# Reading a binder's interface with prefoldin subunit beta

A tyrosine sits on a short beta strand amid long helices, its backbone available for pairing and its ring within reach of a partner. This is our landmark on the target, prefoldin subunit beta from Candidatus Pacearchaeota.

Here is the target: MDQEKIQELQVLERNLQNFSMQRQAFQMELNEAENALNEIKNSSSDIYKMTGTIMIKADKEKTVKELEEKKKLLEMRISSIEKQESLVSSNAEKIRKEIEKDKK

And here is the starting design, an 87-residue minibinder: SSISEADRRRLIELLRERFRGVRAEELRRAIKALKALLAEDDNAFEGIFLVGSISIKAKSKEQKKEVLRIVIEAAEEALKEAEKAEA

The two are predicted to dock like this:
């Protein structure tokens, strides 16, 4: 019984670490998209976008729309991971309390 | 007046992944097009380069050429690998 709870706790803690790493990667990508949006919106500079192996001059308005859609998607993915982290964290704490209770 | 070393490293990593497995003929065409872009004498001194999720603002013609040279060098590196794989 306690061995099974300890093993389940280890799996949950591993899952939490994996979710945290995913969230940090998406957050970095979101920060990069936000930086790109800020630079594009505050500039009249030409935009060179790499599509596949080619680099083309891109339309400002279309590029802003694409980056805003990417930002929105990333925000949704981060929010989903945060909800999963909260659920897993709650389950891990429940098991920790069960382990402490059984030691008495 | 060049791009940061951190941005340079991340850009190179993204480019290597983007060019991985691309056939040599396609890379030769891409390099030719990039060199033509590098040789353009345009009126704009500034440019914003988007590669994947990274943006680089080039604040001068020199910085624009620097970014284009990084892209060309990454494509030439990938071309060498593609030629070895296809030989």
């Amino acid at each position: 019984m306690d061995q099974e709870k300890i093993q389940e706790l280890q799996v949950l803690e591993r899952n939490l670490q994996n979710f945290s790493m995913q969230r940090q990667a998406f957050q970095m990508e979101l920060n990069e998209a936000e930086n790109a949006l800020n630079e594009i919106k505050n500039s009249s500079s030409d935009i060179y976008k790499m599509t596949g192996t080619i680099m083309i001059k891109a339309d400002k308005e279309k590029t802003v729309k694409e980056l805003e859609e990417k930002k929105k998607l990333l925000e949704m993915r981060i929010s989903s991971i945060e909800k999963q982290e909260s659920l897993v964290s709650s389950n891990a704490e429940k098991i920790r309390k069960e382990i402490e209770k059984d030691k008495k | 007046s060049s791009i940061s070393e951190a941005d340079r490293r991340r850009l190179i990593e993204l480019l290597r992944e983007r060019f991985r497995g691309v056939r040599a003929e396609e890379l030769r065409r891409a390099i030719k097009a990039l060199k033509a872009l590098l040789a353009e004498d345009d009126n704009a001194f500034e440019g914003i380069f988007l590669v994947g999720s990274i943006s680089i603002k080039a604040k001068s013609k020199e910085q624009k050429k620097e970014v284009l040279r990084i892209v060309i060098e990454a494509a030439e590196e990938a071309l060498k690998e593609a030629e070895k794989a296809e030989a």

Our tyrosine is the target's Y48. The binder's first strand pairs with it and its neighbors, while the binder's helices meet the target's M50, T53 and M55. Its second strand and the preceding loop face the target helix bearing E32 and E39.

All the structures and effects we discuss come from computer models, with no experiment to confirm them. Each step makes a single change to the baseline, the best design so far, and only a change that ranks higher is carried forward.

## The helices and loop around the target's strands

We begin in the binder's second helix with A30->Y, and predicted affinity decreases sharply. The alanine only grazes the target's T53, and with tyrosine the model cannot place the binder reliably. A large ring probably does not fit in so close a space.

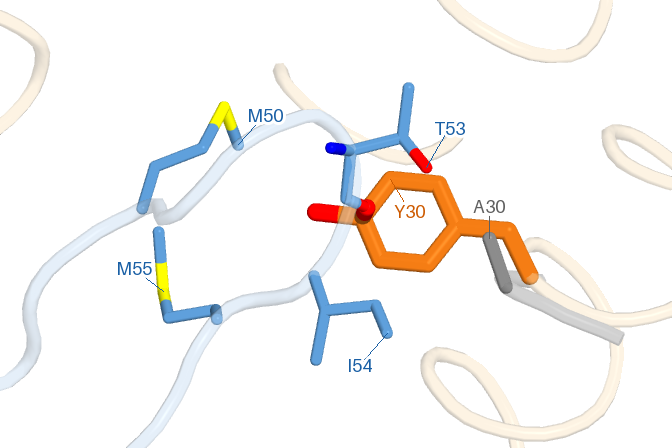
A30->Y beside target M50, T53, I54 and M55, with the old side chain gray, the new one orange and target residues blue, as in all the close-ups. These views use one predicted model apiece and draw its polar contacts as dashes; the discussion ignores those that don't recur across predictions.

D42->V, in a binder loop, ranks lower. The aspartate lies near a like charge, the target's D46, but also hydrogen-bonds to the target's Y48. Valine makes no lasting contact, which suggests that the bond is worth more than relief from the repulsion.

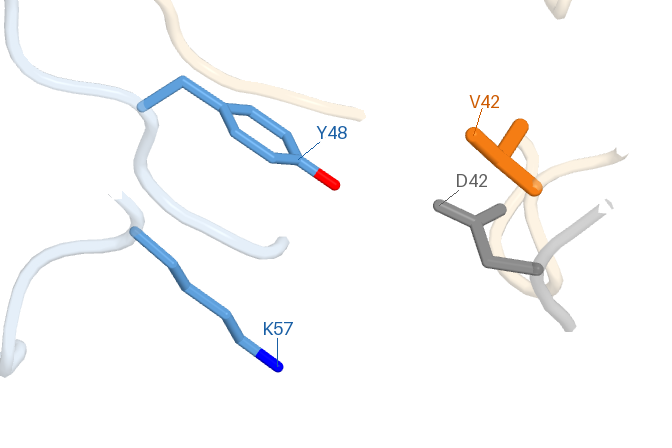
D42->V with target Y48 and K57.

With L15->R in the binder's first helix, computed binding goes down. Leucine rests against the target's M50, whereas arginine finds no stable partner. Binder E40 gains a salt bridge to target K57, but binder R18 loses its hydrogen bond to the backbone of target G52, and binder S53 leaves target E32. A charged group seems a poor substitute for the greasy surface beside methionine.

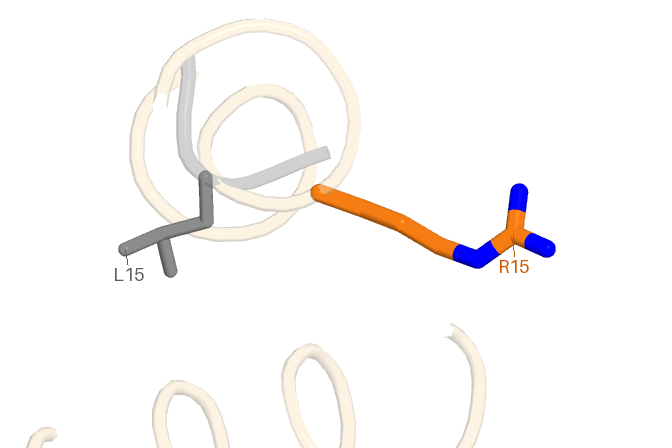
L15->R, with the old binder laid onto the new pose and no target residue near enough to draw.

## The paired strand

F49->M, on the binder's first strand, is predicted to bind far worse. Phenylalanine spans the target's Y48 and M55, but methionine reaches only M55. Binder R18 also loses its bond to target G52, and binder V22 and E26 let go of target T53. The ring may help seat the whole binder.

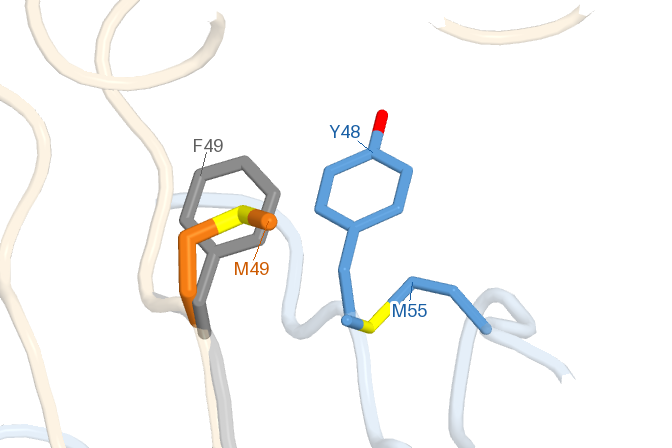
F49->M with target Y48 and M55.

Next door, L50->P ranks much lower. The binder's leucine forms backbone hydrogen bonds with the target's Y48 and M50 and leans on its K49, while the proline variant has no dependable docked position. Proline lacks an amide hydrogen and distorts strands, so it plausibly disrupts the pairing.

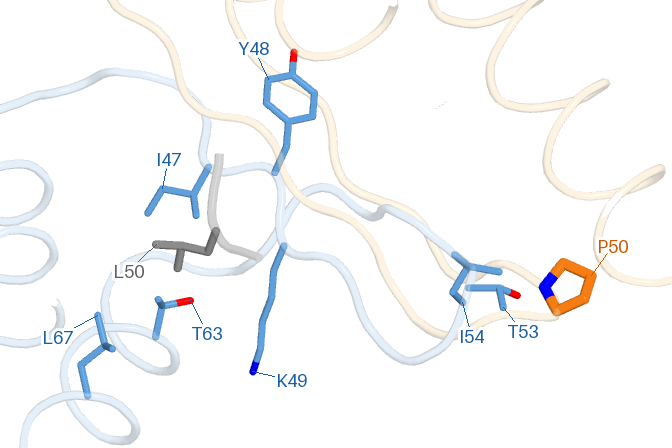
L50->P, with the variant laid onto the earlier design's pose, among target I47, Y48, K49, T53, I54, T63 and L67.

L50->A is expected to reduce affinity greatly. Here too, the model settles on no trustworthy arrangement. Alanine can still make backbone bonds, so those alone appear insufficient. It may be too short to cover the target's K49, and it also favors strands less than leucine does.

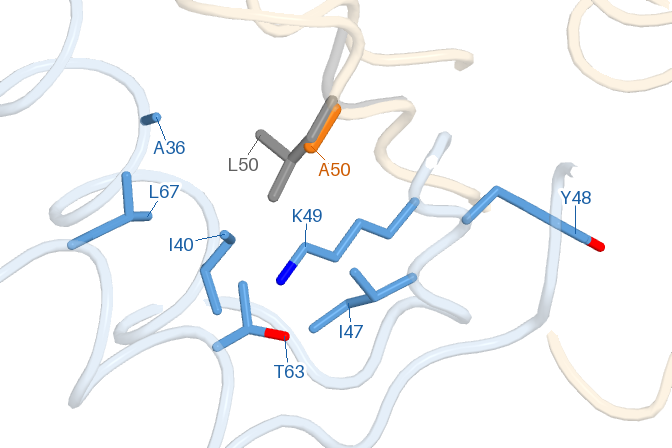
L50->A among target A36, I40, I47, Y48, K49, T63 and L67.

For F49->Y, predicted affinity is essentially unchanged. Tyrosine touches the target's Y48 and M55 just as phenylalanine does, and binder E26 adds a contact with target T53. The ring is preserved, and the hydroxyl brings no evident benefit, so the baseline keeps phenylalanine.

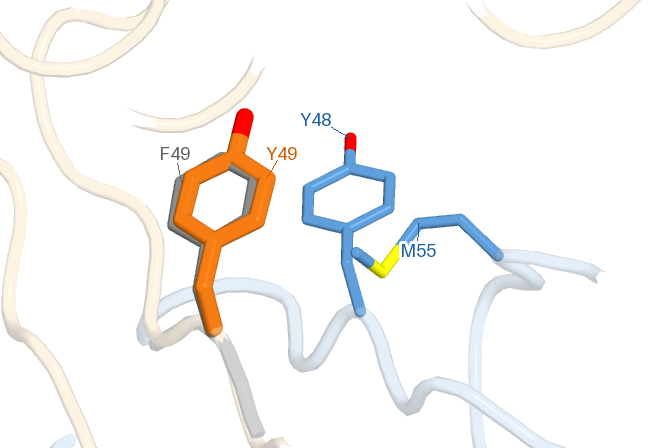
F49->Y with target Y48 and M55.

F49->I sends computed binding steeply down. Isoleucine holds the target's M55 but misses its Y48. Binder R18 again loses its bond to target G52, and binder I48 parts from target S45. Taken together, the variants suggest that position 49 needs an aromatic ring broad enough to reach Y48, and that hydrophobicity alone will not do.

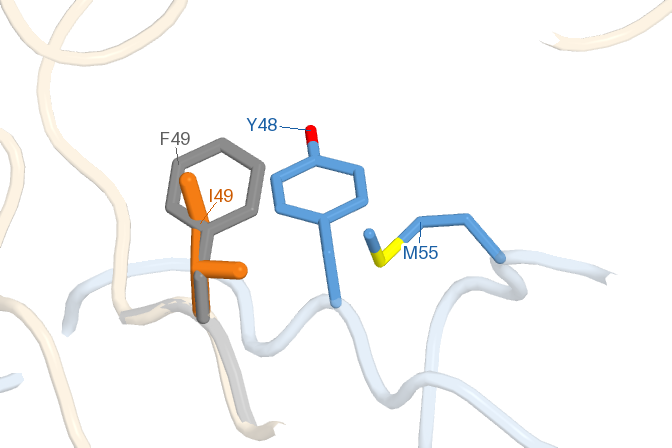
F49->I with target Y48 and M55.

L50->Q ranks about level with the baseline and is not kept. Glutamine retains the backbone pairing and the contact with target K49, and also reaches target L67. Elsewhere, binder E26 gains contact with target T53 while binder S53 loses target E32. Position 50 therefore seems to need an ordinary backbone and a side chain of some length, which can have a polar tip.

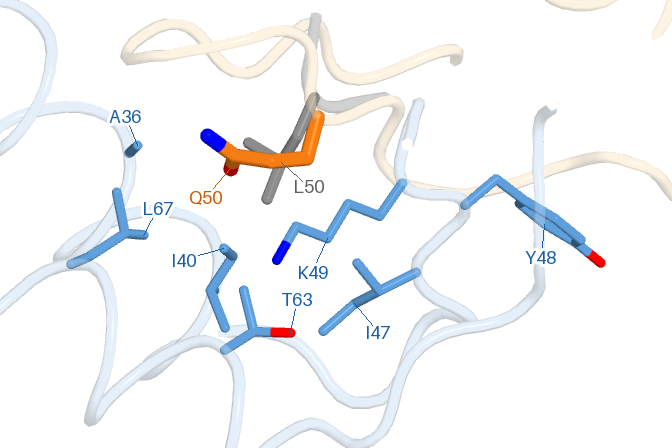
L50->Q among target A36, I40, I47, Y48, K49, T63 and L67.

## The flank near the target's Y48 and M55

In the binder's second helix, L37->V is predicted to bind worse. Leucine reaches the target's M55, and the shorter valine makes no consistent contact. Binder E26 picks up target T53, but binder R18 loses its bond to target G52. Lost hydrophobic reach is a likely cause, and valine is also less comfortable in a helix.

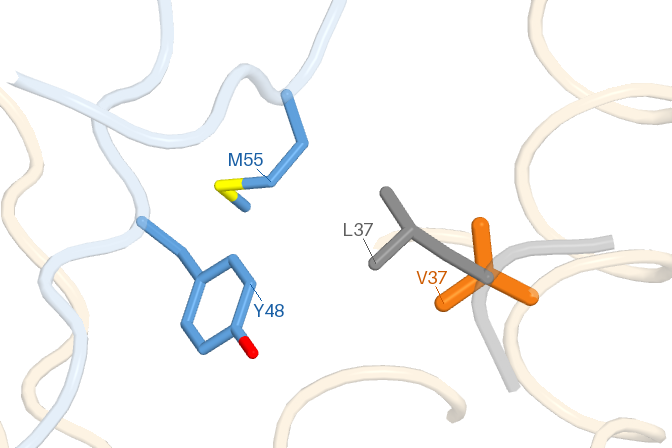
L37->V with target Y48 and M55.

We move to the binder's third helix for K64->L, where predicted affinity decreases. Lysine only brushes the target's Y48, while leucine settles against it. The added contact does not explain the drop, and it reminds us that touching more of the target is no guarantee of a better design.

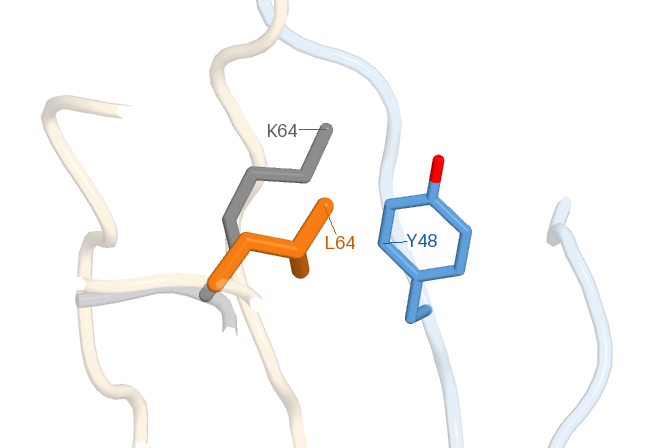
K64->L with target Y48.

E40->Q, in a binder loop, leaves computed binding about where it was. Neither side chain engages the target consistently, so the charge here appears to matter little. The baseline stays as it is.

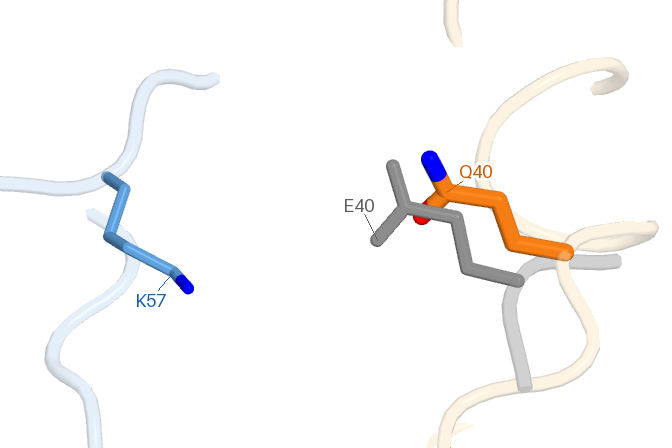
E40->Q with target K57.

K64->M is expected to have little effect on affinity, and it too is set aside. Methionine skims the target's Y48 as lysine does, and binder E26 gains contact with target T53. The positive charge looks dispensable. Perhaps this spot suits a flexible, unbranched chain better than branched leucine.

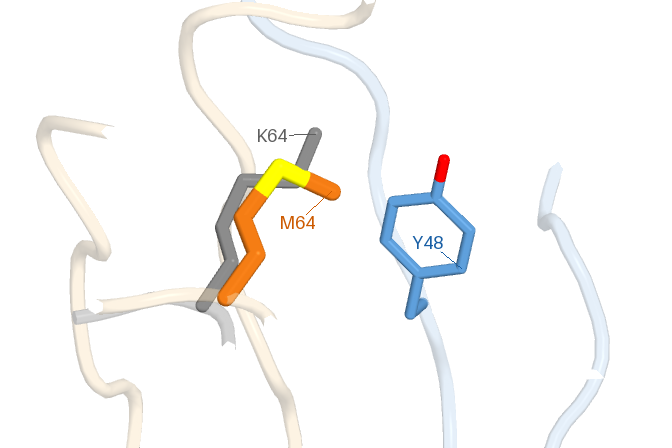
K64->M with target Y48.

## The target's turn

Back in the binder's first helix, F19->Y ranks higher and becomes the baseline. The ring still lies against the target's M50 and T53, and the new hydroxyl hydrogen-bonds to the backbone of that threonine. Binder L34 gains contact with target M55, and binder E26 trades its hydrogen bond with target T53 for simple packing.

A turn often leaves backbone groups exposed, and supplying a partner while keeping the ring is the likely benefit. Compare position 49, where the same hydroxyl makes no new bond to the target.

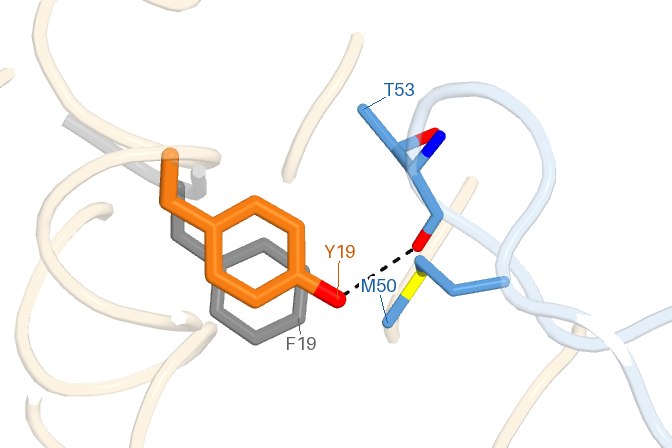
F19->Y with target M50 and T53.

## The target's helical face and its methionines

With S53->T, in the loop between the binder's strands, predicted affinity increases, and we carry the threonine forward alongside Y19. In the previous baseline, serine touches the target's E32 and A33 and hydrogen-bonds to its K70. Threonine bonds to E32 instead and extends the packing to target E29, although binder L50 loses contact with target I40 and I47. The extra methyl may help the loop fit the helix in this particular design.

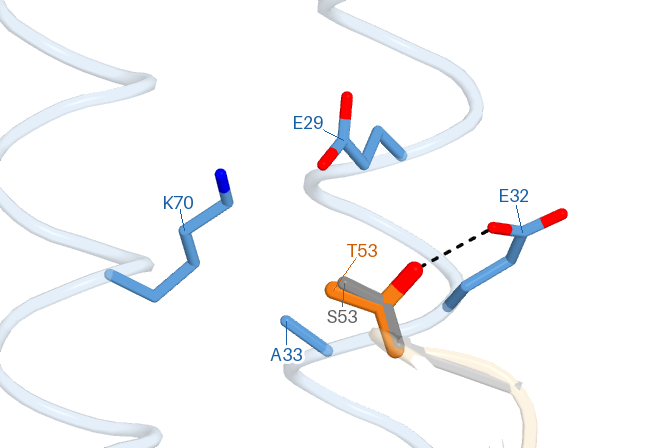
Binder S53->T with target E29, E32, A33 and K70.

V71->I, in the binder's third helix, is predicted to bind about as well as the baseline. Valine sits at the very edge of the target's M50 and M55, and isoleucine makes fuller contact with both. That brings no clear gain, so valine remains.

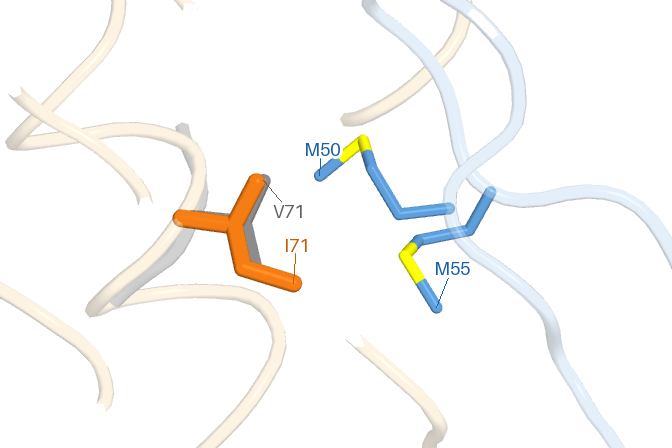
V71->I with target M50 and M55.

On the binder's second strand, I54->F is expected to enhance affinity, and it joins the baseline. Both residues lie against the target's E32, so no new partner accounts for the gain. The flat ring may cover the glutamate's carbon chain better, or steady the binder's own hairpin.

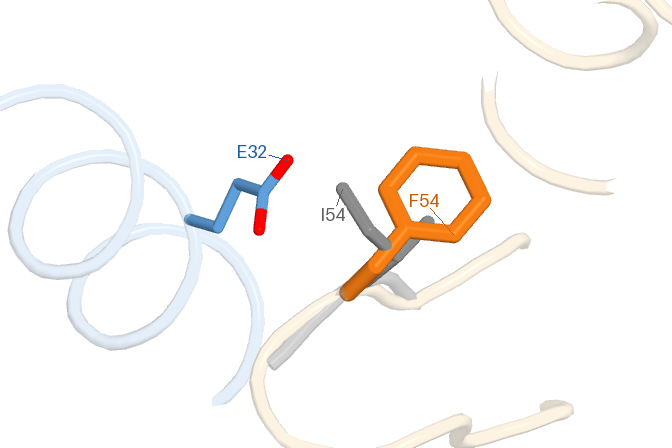
Binder I54->F with target E32.

V71->A makes no real difference to the ranking and is not adopted. Alanine gives up the faint contact with the target's M50 and M55, and binder L34 loses touch with target I54. Since both a larger and a smaller residue are tolerated, position 71 appears to contribute little.

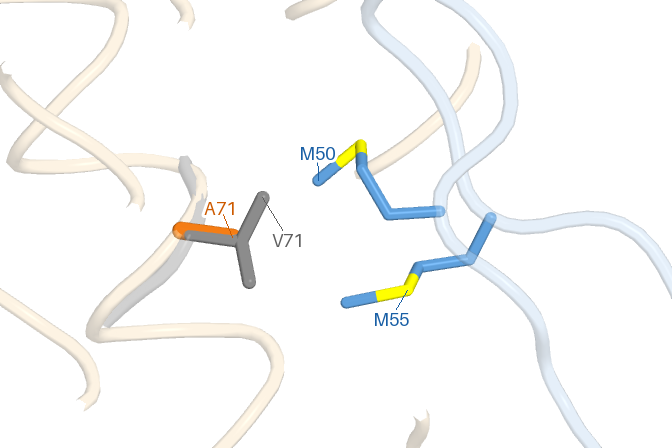
V71->A with target M50 and M55.

With the binder's T53->S, computed binding holds roughly steady, and the baseline keeps threonine. Serine preserves the packing with target E32 and A33, but drops the hydrogen bond to E32 and the contact with target K70. This reverses an earlier gain at no clear cost, now with F54 next door. Threonine's advantage may depend on its surroundings, so we should not treat its hydrogen bond as essential.

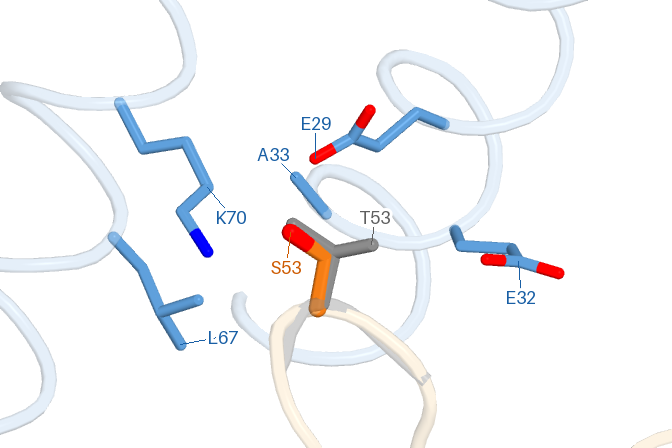
Binder T53->S with target E29, E32, A33, L67 and K70.

## The interface as a whole

The best design combines F19->Y, S53->T and I54->F. It ranks far higher than the starting design, and its interface is modelled with confidence.

Its sequence is: SSISEADRRRLIELLRERYRGVRAEELRRAIKALKALLAEDDNAFEGIFLVGTFSIKAKSKEQKKEVLRIVIEAAEEALKEAEKAEA

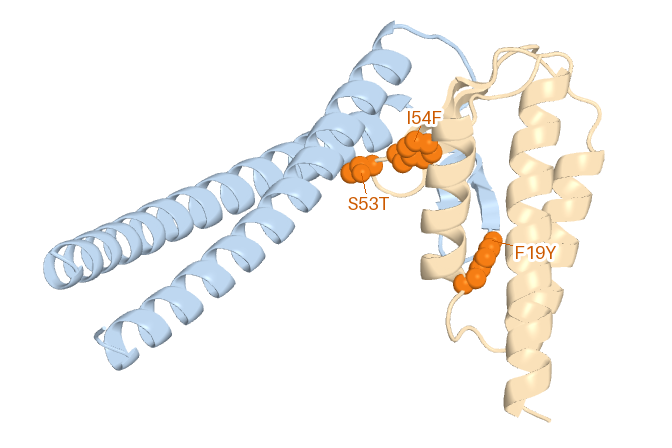
The final complex, with the target pale blue, the binder pale orange and the side chains that differ from the start as orange spheres.

So what does this target want? The predictions favor a binder strand whose residues 48 and 50 pair with the target's backbone at D46, Y48 and M50. Position 49 calls for an aromatic ring across target Y48 and M55, and position 50 for a side chain as long as leucine or glutamine.

Around that strand, they favor leucines at binder positions 15 and 37, aspartate at 42 bonding to target Y48, and tyrosine at 19 bonding to the backbone of target T53. Against the helix at target E32, they favor phenylalanine at binder position 54 and accept threonine or serine beside it at 53. Binder R10's salt bridge to target E32 and R18's bond to target G52 are present in both the first and the best design, though neither arginine is varied.

The changes to avoid, on these predictions, are a bulky ring at binder position 30, an aliphatic residue at 49, proline or alanine at 50, arginine at 15, valine at 37 or 42, and leucine at 64. Positions 40 and 71 tolerate the changes tried, with no computed gain.